The binder covered a surface made mostly of loops on the lipoprotein with a Yx(FWY)xxD motif, where aspartates and lysines lay among hydrophobic side chains. The structures described here were predicted, and every change in binding came from a model's assessment of them rather than from measurement.

Target sequence: MRKYIAATLALSAAALFSAGAQAQAVKTQDGVLVNSAGMTLYTFDKDAGGKSACNDQCAKLWPPVMASADAKPMGDLTVITRDDGSKQWASKGKPLYTFSKDAKAGDKSGDNFKDVWHAAKP

Starting antibody Fv: VH: EVQLVQSGAEVKKPGESLKISCKGSGYIFSLYYIGWVRQMPGKGLEWMGMIYAYRSKIYYSEKFKVQVTISADKSISTAYLQWSSLKASDTAMYYCARDDLYSPGAYAYWGQGTLVTVSS VL: DIVMTQTPLSLSVTPGQPASISCRSSQSVEDSNGNKWLHWYLQKPGQSPQLLIYEASNRASGVPDRFSGSGSGTDFTLKISRVEAEDVGVYYCMQSYTSVFTFGQGTKVEIK

Here is the predicted structure of the unmutated complex.
């Protein structure tokens, strides 16, 4: 009377649960934080108190690393709420961004931009 | 409210040293550039340099690089402009200014100025 | 250093009339992202300078809408649609494209 051994579905569900939650948002590559596409992530010095000060035109040049509405903190990664109510990933309390002028994975063209933007480190 | 308050007017003789100050309040001092601007009597504005205390970055106009020292003390939210040996040609009004949130060089806040008079 | 050249150096304007000030840079102050690192200041008689326009076209907080900025690359313009008595003073452009900023020579605006 073994209608369903959750071994395959439980293994599949556990794999989906583990892979989906951990693999995709923010990871370390070559000493910097990157998104799931391998694009370098940055912090903004003027994001005091863990709030993003980068909105509007700033956010077009430095797109925030968006978190889903149900994203949960994990290790040094937390979620902050932007002024418009959307969710953004932060590392060690610092909101995370990409740089719109980085063309491919491994580009770091935003590092030390005007001295106020820096590649994020683990 | 953001404020920049500069030290008072100075009357000095050539060869004397001088250190003038710019105290910032109403914001996290080290996270913004403080720029220094000279205005000689009857003349226009001249950018002298700036300091970003958070990253210990100091930039100078080539004209002023060897003539003044720019520094800051983060513990008292104060930037400084300093001469080791004043000349009569240093007679001017000196302003400090803080940049805007995102745009370095968009000086949204200015001190009241410090008049320095150097005469024998 | 980037040289900033203002024209005219002096204006005498009838109250209520428009004024236009040109600022030209010796090299582009527009970065590859389209940001225009050009700012305008007003220094009224006996006062500290005040920011009017940042990044070519954005009015600073509290600046009346009769002030507008435009331009790109090396050529920028400040316009005052209707000059008022309180607009008297010296207008400066300034570039922050490099880490060494430079002002224009200034344009004195007077009421006649």
């Amino acid at each position: 009377m073994r209608k369903y051994i959750a071994a395959t579905l439980a293994l599949s569900a556990a794999a989906l649960f583990s892979a989906g939650a951990q693999a995709q948002a923010v990871k370390t590559q070559d000493g910097v934080l990157v998104n799931s596409a391998g694009m370098t992530l940055y912090t903004f010095d003027k994001d005091a108190g863990g709030k993003s000060a980068c909105n509007d035109q700033c956010a077009k040049l430095w797109p925030p690393v968006m978190a889903s509405a149900d994203a949960k903190p994990m290790g040094d990664l937390t979620v902050i709420t932007r002024d418009d109510g959307s969710k953004q990933w932060a590392s060690k309390g610092k909101p995370l961004y990409t740089f719109s002028k980085d063309a491919k994975a491994g580009d770091k063209s935003g590092d030390n931009f005007k001295d106020v933007w820096h590649a994020a480190k683990p | 409210e953001v404020q920049l308050v500069q030290s008072g007017a100075e009357v000095k003789k050539p060869g004397e040293s001088l250190k003038i100050s710019c105290k910032g309040s109403g914001y996290i001092f080290s996270l913004y550039y403080i720029g220094w601007v000279r205005q000689m009597p009857g003349k226009g504005l001249e950018w002298m340099g700036m300091i970003y205390a958070y990253r210990s970055k100091i930039y100078y106009s080539e004209k002023f690089k060897v003539q003044v020292t720019i520094s800051a003390d983060k513990s008292i939210s104060t930037a400084y402009l300093q001469w080791s040996s004043l000349k009569a040609s240093d007679t001017a009004m000196y302003y400090c200014a803080r940049d805007d949130l995102y745009s370095p060089g968009a000086y949204a806040y200015w001190g009241q100025g410090t008049l320095v008079t150097v005469s024998s | 250093d980037i040289v900033m050249t203002q024209t005219p150096l002096s204006l005498s304007v009838t109250p209520g009339q428009p004024a236009s000030i040109s600022c030209r840079s010796s090299q582009s102050v527009e970065d590859s992202n389209g940001n225009k690192w050009l700012h305008w200041y007003l220094q009224k008689p006996g006062q500290s300078p005040q920011l009017l326009i940042y990044e070519a076209s954005n009015r600073a907080s509290g600046v009346p809408d009769r002030f507008s900025g435009s331009g790109s690359g090396t050529d920028f313009t400040l316009k005052i649609s209707r000059v008022e008595a309180e607009d008297v003073g010296v207008y400066y452009c300034m570039q922050s494209y490099t880490s060494v900023f430079t002002f224009g020579q200034g344009t004195k605006v007077e009421i006649k």

Heavy-chain residues carry the prefix H:, light-chain residues L:, and target residues no prefix. Numbering runs sequentially along each chain, not by an antibody scheme. Each mutant was compared with the working design, the best so far, which at first was the starting Fv.

The first mutant, H:Y102I, replaced a CDR-H3 tyrosine that rested against target F44 and C58. With this replacement present, the binder's hold was predicted to loosen sharply. The mutant could not be placed reliably on the target, so no contacts were available to explain the loss.

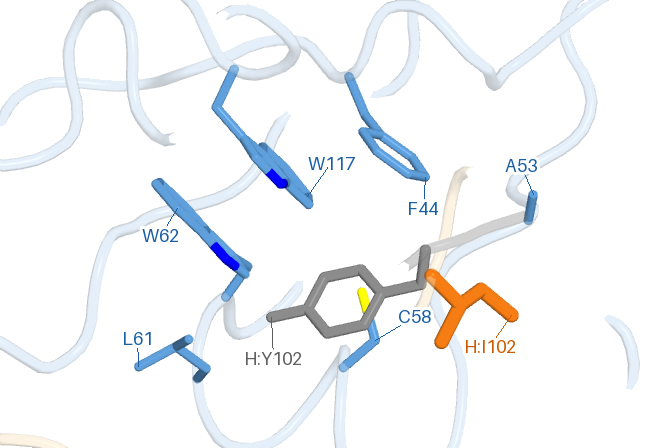
H:Y102I laid onto the working design's pose, with the old side chain gray, the new one orange and target residues, including F44 and C58, blue. Only one of the repeated predictions is pictured each time, with dashes for its possible hydrogen bonds; some don't hold up in repeat predictions, and the text doesn't count them.

H:D99E lengthened the CDR-H3 aspartate that formed a salt bridge with target K46. Introducing it gave a steep decline in computed binding, and the bound arrangement became uncertain. Since glutamate kept the charge, the bridge probably depended on the shorter reach of aspartate.

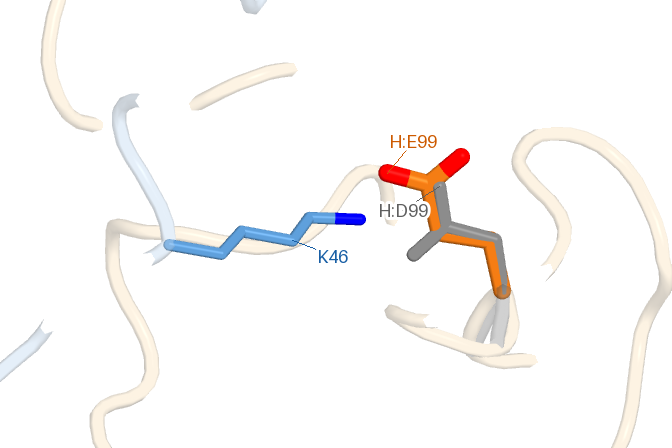
H:D99E beside target K46, overlaid on the working design's pose.

H:Y52L changed a CDR-H2 tyrosine that hydrogen-bonded to target D45 and lay against D45, D115 and V116. So altered, the binder was predicted to bind far less readily. No dependable pose emerged, but leucine lacked both the flat ring and the hydroxyl, and either might have mattered.

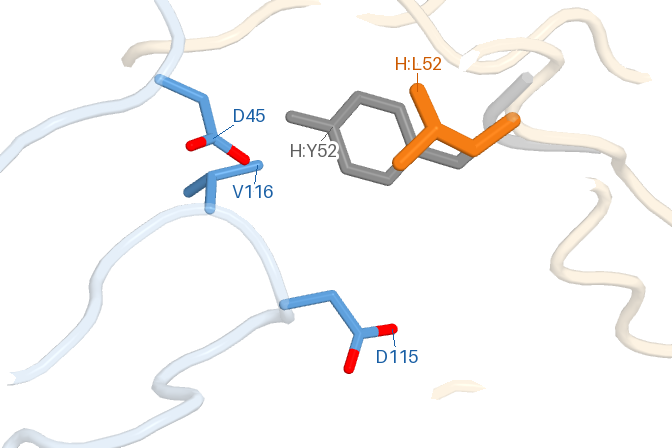
H:Y52L on the working design's pose, with target D45, D115 and V116.

The next mutant combined H:L101V in CDR-H3 with L:Y97L in CDR-L3. H:L101 had touched target K46 and made a backbone hydrogen bond with it, while L:Y97 had a backbone bond with K114. In the model, this variant seemed to bind more strongly than the working design, and both replacements were carried forward. The backbone bonds survived, as such bonds often do when side chains change, while packing was lost between H:101 and K46 and between H:Y102 and F44. These contacts did not explain the gain, and neither replacement could be credited alone.

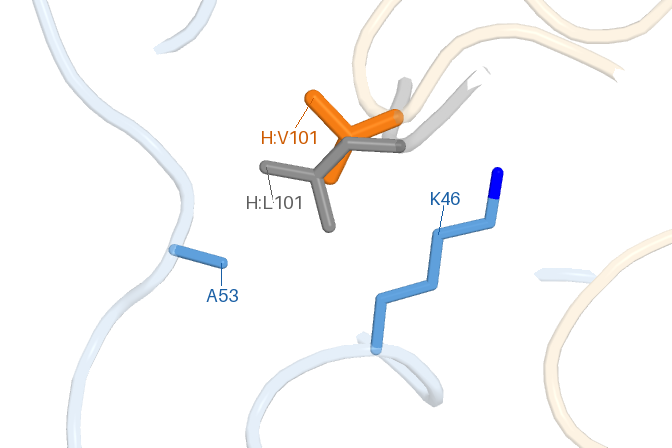
H:L101V near target K46 and A53.

H:V101W and H:P104D came together in CDR-H3, where the valine had a backbone bond with target K46 and the proline leaned on K114. With both present, the modelled hold weakened greatly. The complex was too uncertain to read. Tryptophan may have been too bulky, or losing proline may have relaxed the loop's shape.

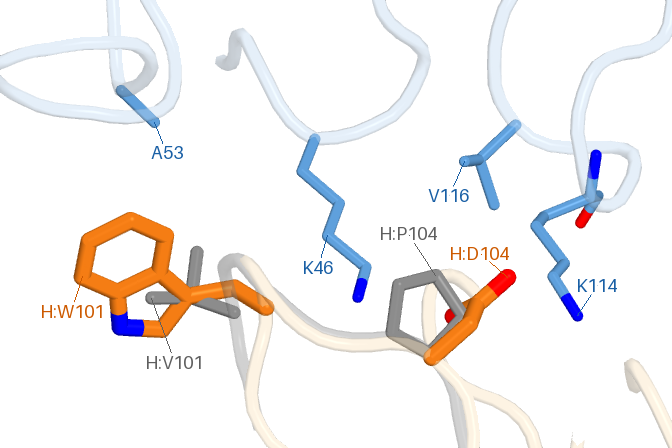
H:V101W and H:P104D on the working design's pose, with target K46, A53, K114 and V116.

L:N35L replaced a CDR-L1 asparagine that only grazed target L61 and F113. Its introduction brought an improvement in predicted binding, and it joined the working design. The leucine settled against both residues, probably because a nonpolar side chain suited this hydrophobic patch better than an amide. Elsewhere, H:L31 gained contact with K46 and L:N58 formed a hydrogen bond to Q57.

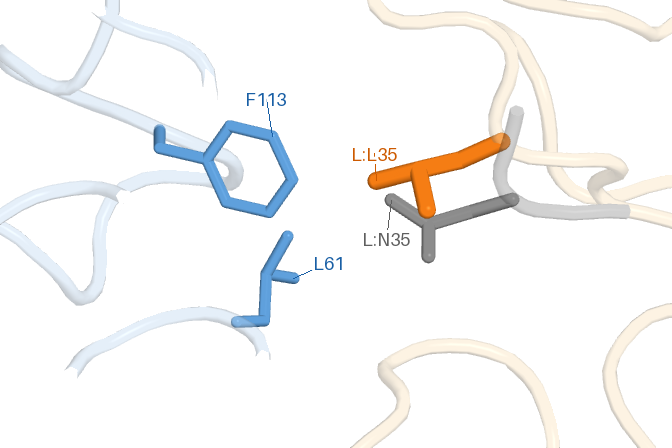
L:N35L with target L61 and F113.

H:Y54L exchanged a CDR-H2 tyrosine lying against target D45. The binder was then expected to bind about as before, and the replacement was not kept. Leucine touched D45 too, suggesting that this contact did not require an aromatic ring.

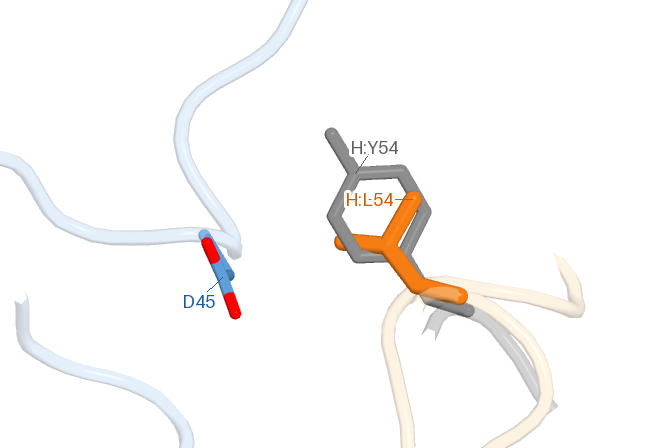
H:Y54L next to target D45.

H:Y52F removed just the hydroxyl from the tyrosine that bonded to target D45 and also contacted D115 and V116. This variant appeared, by computation, to bind far less strongly than the working design. Phenylalanine retained only the V116 contact. The hydroxyl's bond to D45 probably held the ring in place, which would also account for the leucine result.

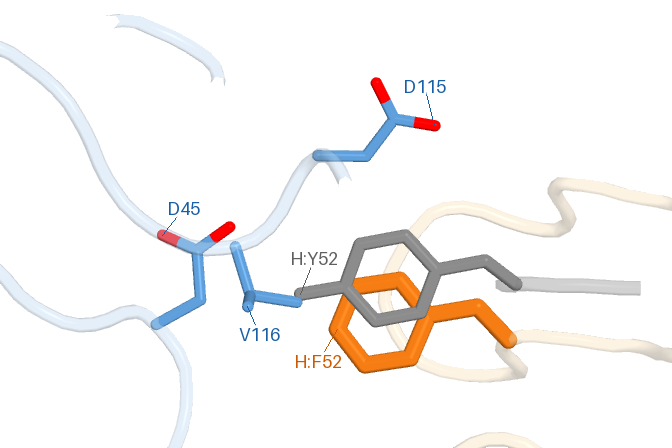
H:Y52F among target D45, D115 and V116.

H:Y33D put aspartate in place of the CDR-H1 tyrosine that hydrogen-bonded to target D115. Once it was present, the predicted grip slackened severely. No trustworthy pose was found. A short, acidic side chain would likely have failed to reproduce the bond and may have repelled D115.

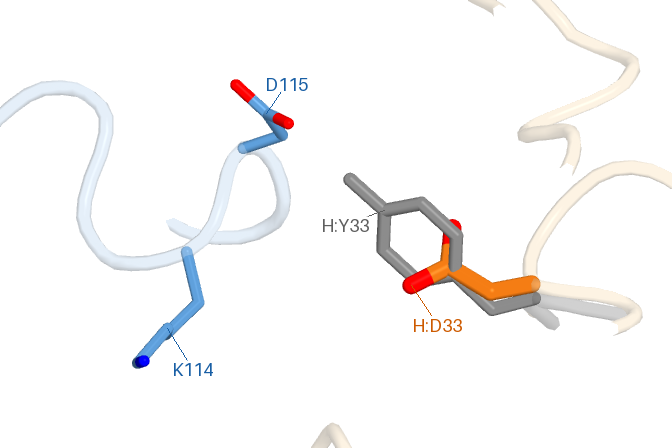
H:Y33D overlaid on the working design's pose, near target K114 and D115.

L:N33Y in CDR-L1 was paired with L:W37Y in the framework. In the working design, the asparagine touched target F99 and K101, and the tryptophan touched F113 and K114. Introducing the pair produced a decline in modelled binding. L:Y33 added a contact with F113, but L:Y37 kept only K114, and H:L31 lost K46. The smaller ring at L:37 may have cost more than the new ring at L:33 supplied, though this mutant could not separate their effects.

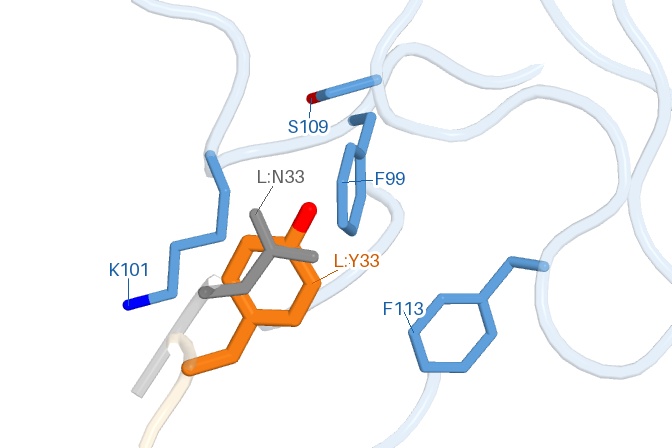
L:N33Y with target F99, K101, S109 and F113.

Another pair, H:Y32F in CDR-H1 and H:Y102R in CDR-H3, changed tyrosines that contacted target K46 and C58, respectively. Carrying both, the binder was predicted to engage the target less readily. H:F32 still met K46, whereas H:R102 found no lasting partner, and the bond from L:N58 to Q57 disappeared. A flexible, charged arginine plausibly suited the nonpolar C58 poorly, although neither replacement was tested alone.

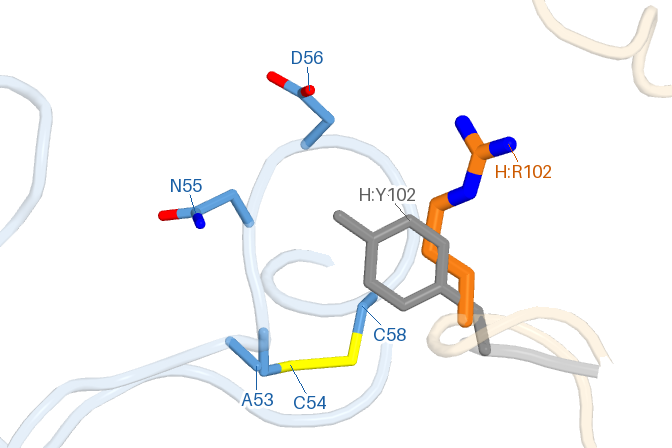
H:Y102R near target A53, C54, N55, D56 and C58.

H:R55K altered the CDR-H2 arginine that formed a salt bridge with target D45 and both touched and hydrogen-bonded to H118. The variant seemed in the prediction to bind less strongly than the working design. Lysine scarcely reached either partner. H:Y102 picked up N55, but the contacts of H:L31 with K46, H:K57 with D115 and L:N58 with Q57 were lost. Positive charge alone apparently could not stand in for arginine's broad guanidinium group.

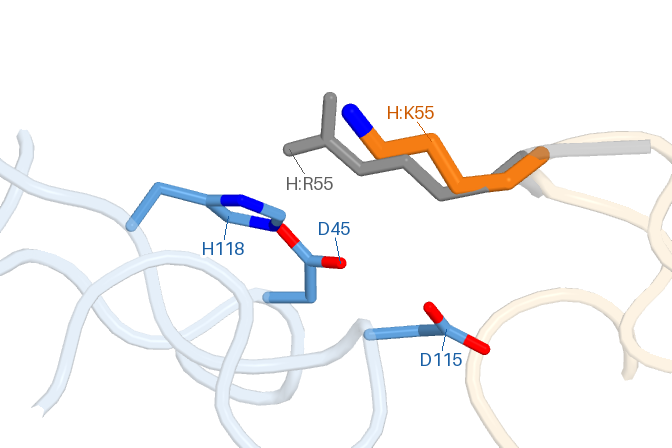
H:R55K with target D45, D115 and H118.

H:Y102T shortened the CDR-H3 tyrosine, which at this stage rested on target C58. With threonine present, the computed hold stayed about level, and the working design kept its tyrosine. Threonine contacted both F44 and C58, so a ring appeared dispensable here. The contacts did not reveal why the similarly branched isoleucine had fared so differently, though it had been tried in an earlier background.

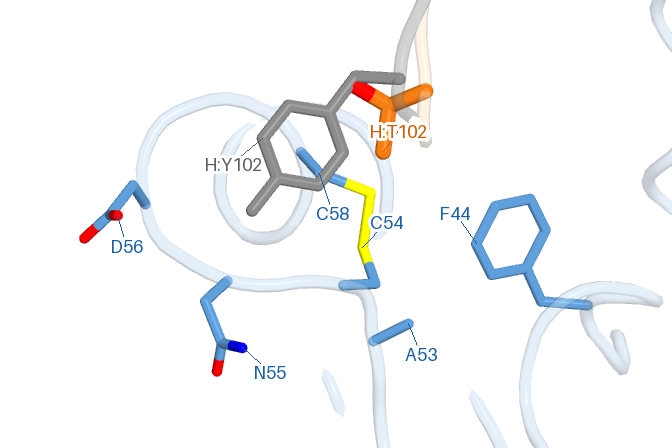
H:Y102T with nearby target residues, including F44, N55 and C58.

H:Y52H placed histidine where the CDR-H2 tyrosine bonded to target D45 and sat against D115 and V116. Its introduction led to a large fall in predicted binding, with no well-defined pose. Histidine can donate a hydrogen bond but was probably too short to make this one. Like leucine and phenylalanine, it lacked a donor at the distance of tyrosine's hydroxyl.

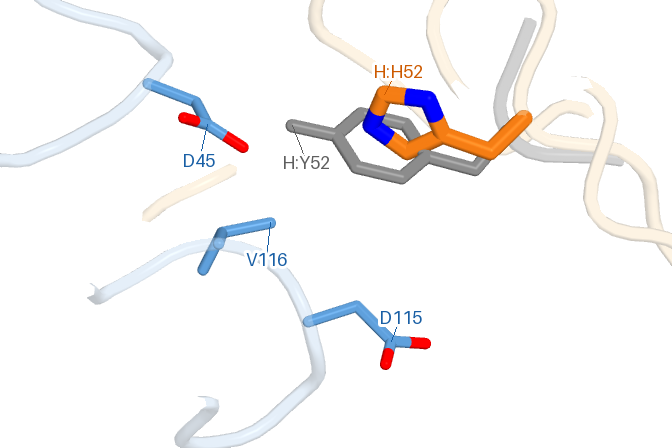
H:Y52H laid onto the working design's pose, beside target D45, D115 and V116.

L:N33F replaced the CDR-L1 asparagine that touched target F99 and K101. The binder was now predicted to bind more readily, and the replacement was kept. Phenylalanine preserved those contacts, reached S109 and F113, and gained a backbone hydrogen bond with K101. Its ring probably suited the aromatic surface of F99 and F113. The earlier loss with L:N33Y and L:W37Y might therefore have come from removing the tryptophan or from the extra hydroxyl at L:33.

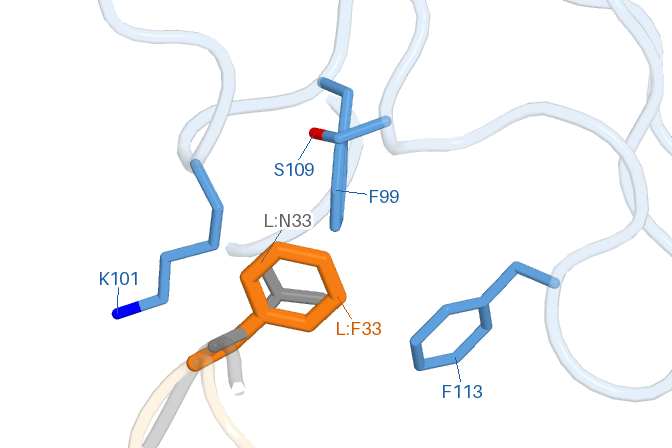
L:N33F among target F99, K101, S109 and F113.

This mutant was the best design overall, carrying H:L101V, L:N33F, L:N35L and L:Y97L. Its predicted binding was far better than that of the starting Fv, and its interface was modelled with confidence.

Final design: VH: EVQLVQSGAEVKKPGESLKISCKGSGYIFSLYYIGWVRQMPGKGLEWMGMIYAYRSKIYYSEKFKVQVTISADKSISTAYLQWSSLKASDTAMYYCARDDVYSPGAYAYWGQGTLVTVSS VL: DIVMTQTPLSLSVTPGQPASISCRSSQSVEDSFGLKWLHWYLQKPGQSPQLLIYEASNRASGVPDRFSGSGSGTDFTLKISRVEAEDVGVYYCMQSLTSVFTFGQGTKVEIK

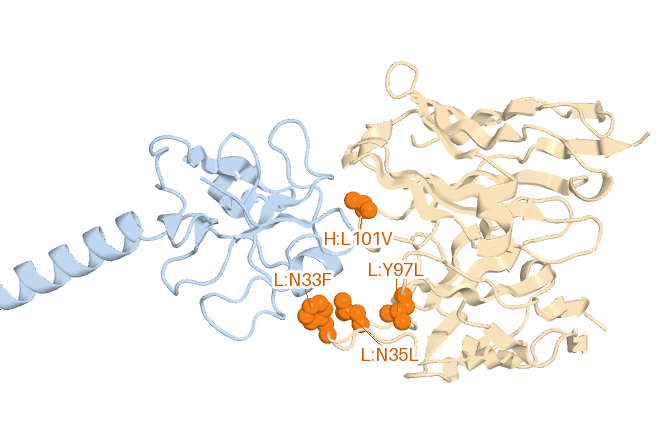
The whole final complex, with the target pale blue, the binder pale orange and the side chains that differ from the start as orange spheres.

On the target's charged loops, the predictions favored polar partners of exact length and shape. These were aspartate at H:99 for K46, tyrosine at H:52 for D45, arginine at H:55 for D45 and H118, and tyrosine at H:33 for D115. On the hydrophobic patch of L61, F99 and F113, they favored nonpolar side chains over asparagine, namely phenylalanine at L:33 and leucine at L:35, with tryptophan retained at L:37. Target K114 was held by backbone bonds from L:96 and L:97 and by packing from H:P104 and L:W37. Valine at H:101 and leucine at L:97 were favored as a pair, while H:54 tolerated leucine and H:102 tolerated threonine.

The predictions argued against even conservative replacements at H:52, H:55 and H:99, against an acid facing D115, and against isoleucine at H:102. Tryptophan at H:101, aspartate at H:104, arginine at H:102 and tyrosine at L:37 were also suspect, though each was seen only alongside another replacement.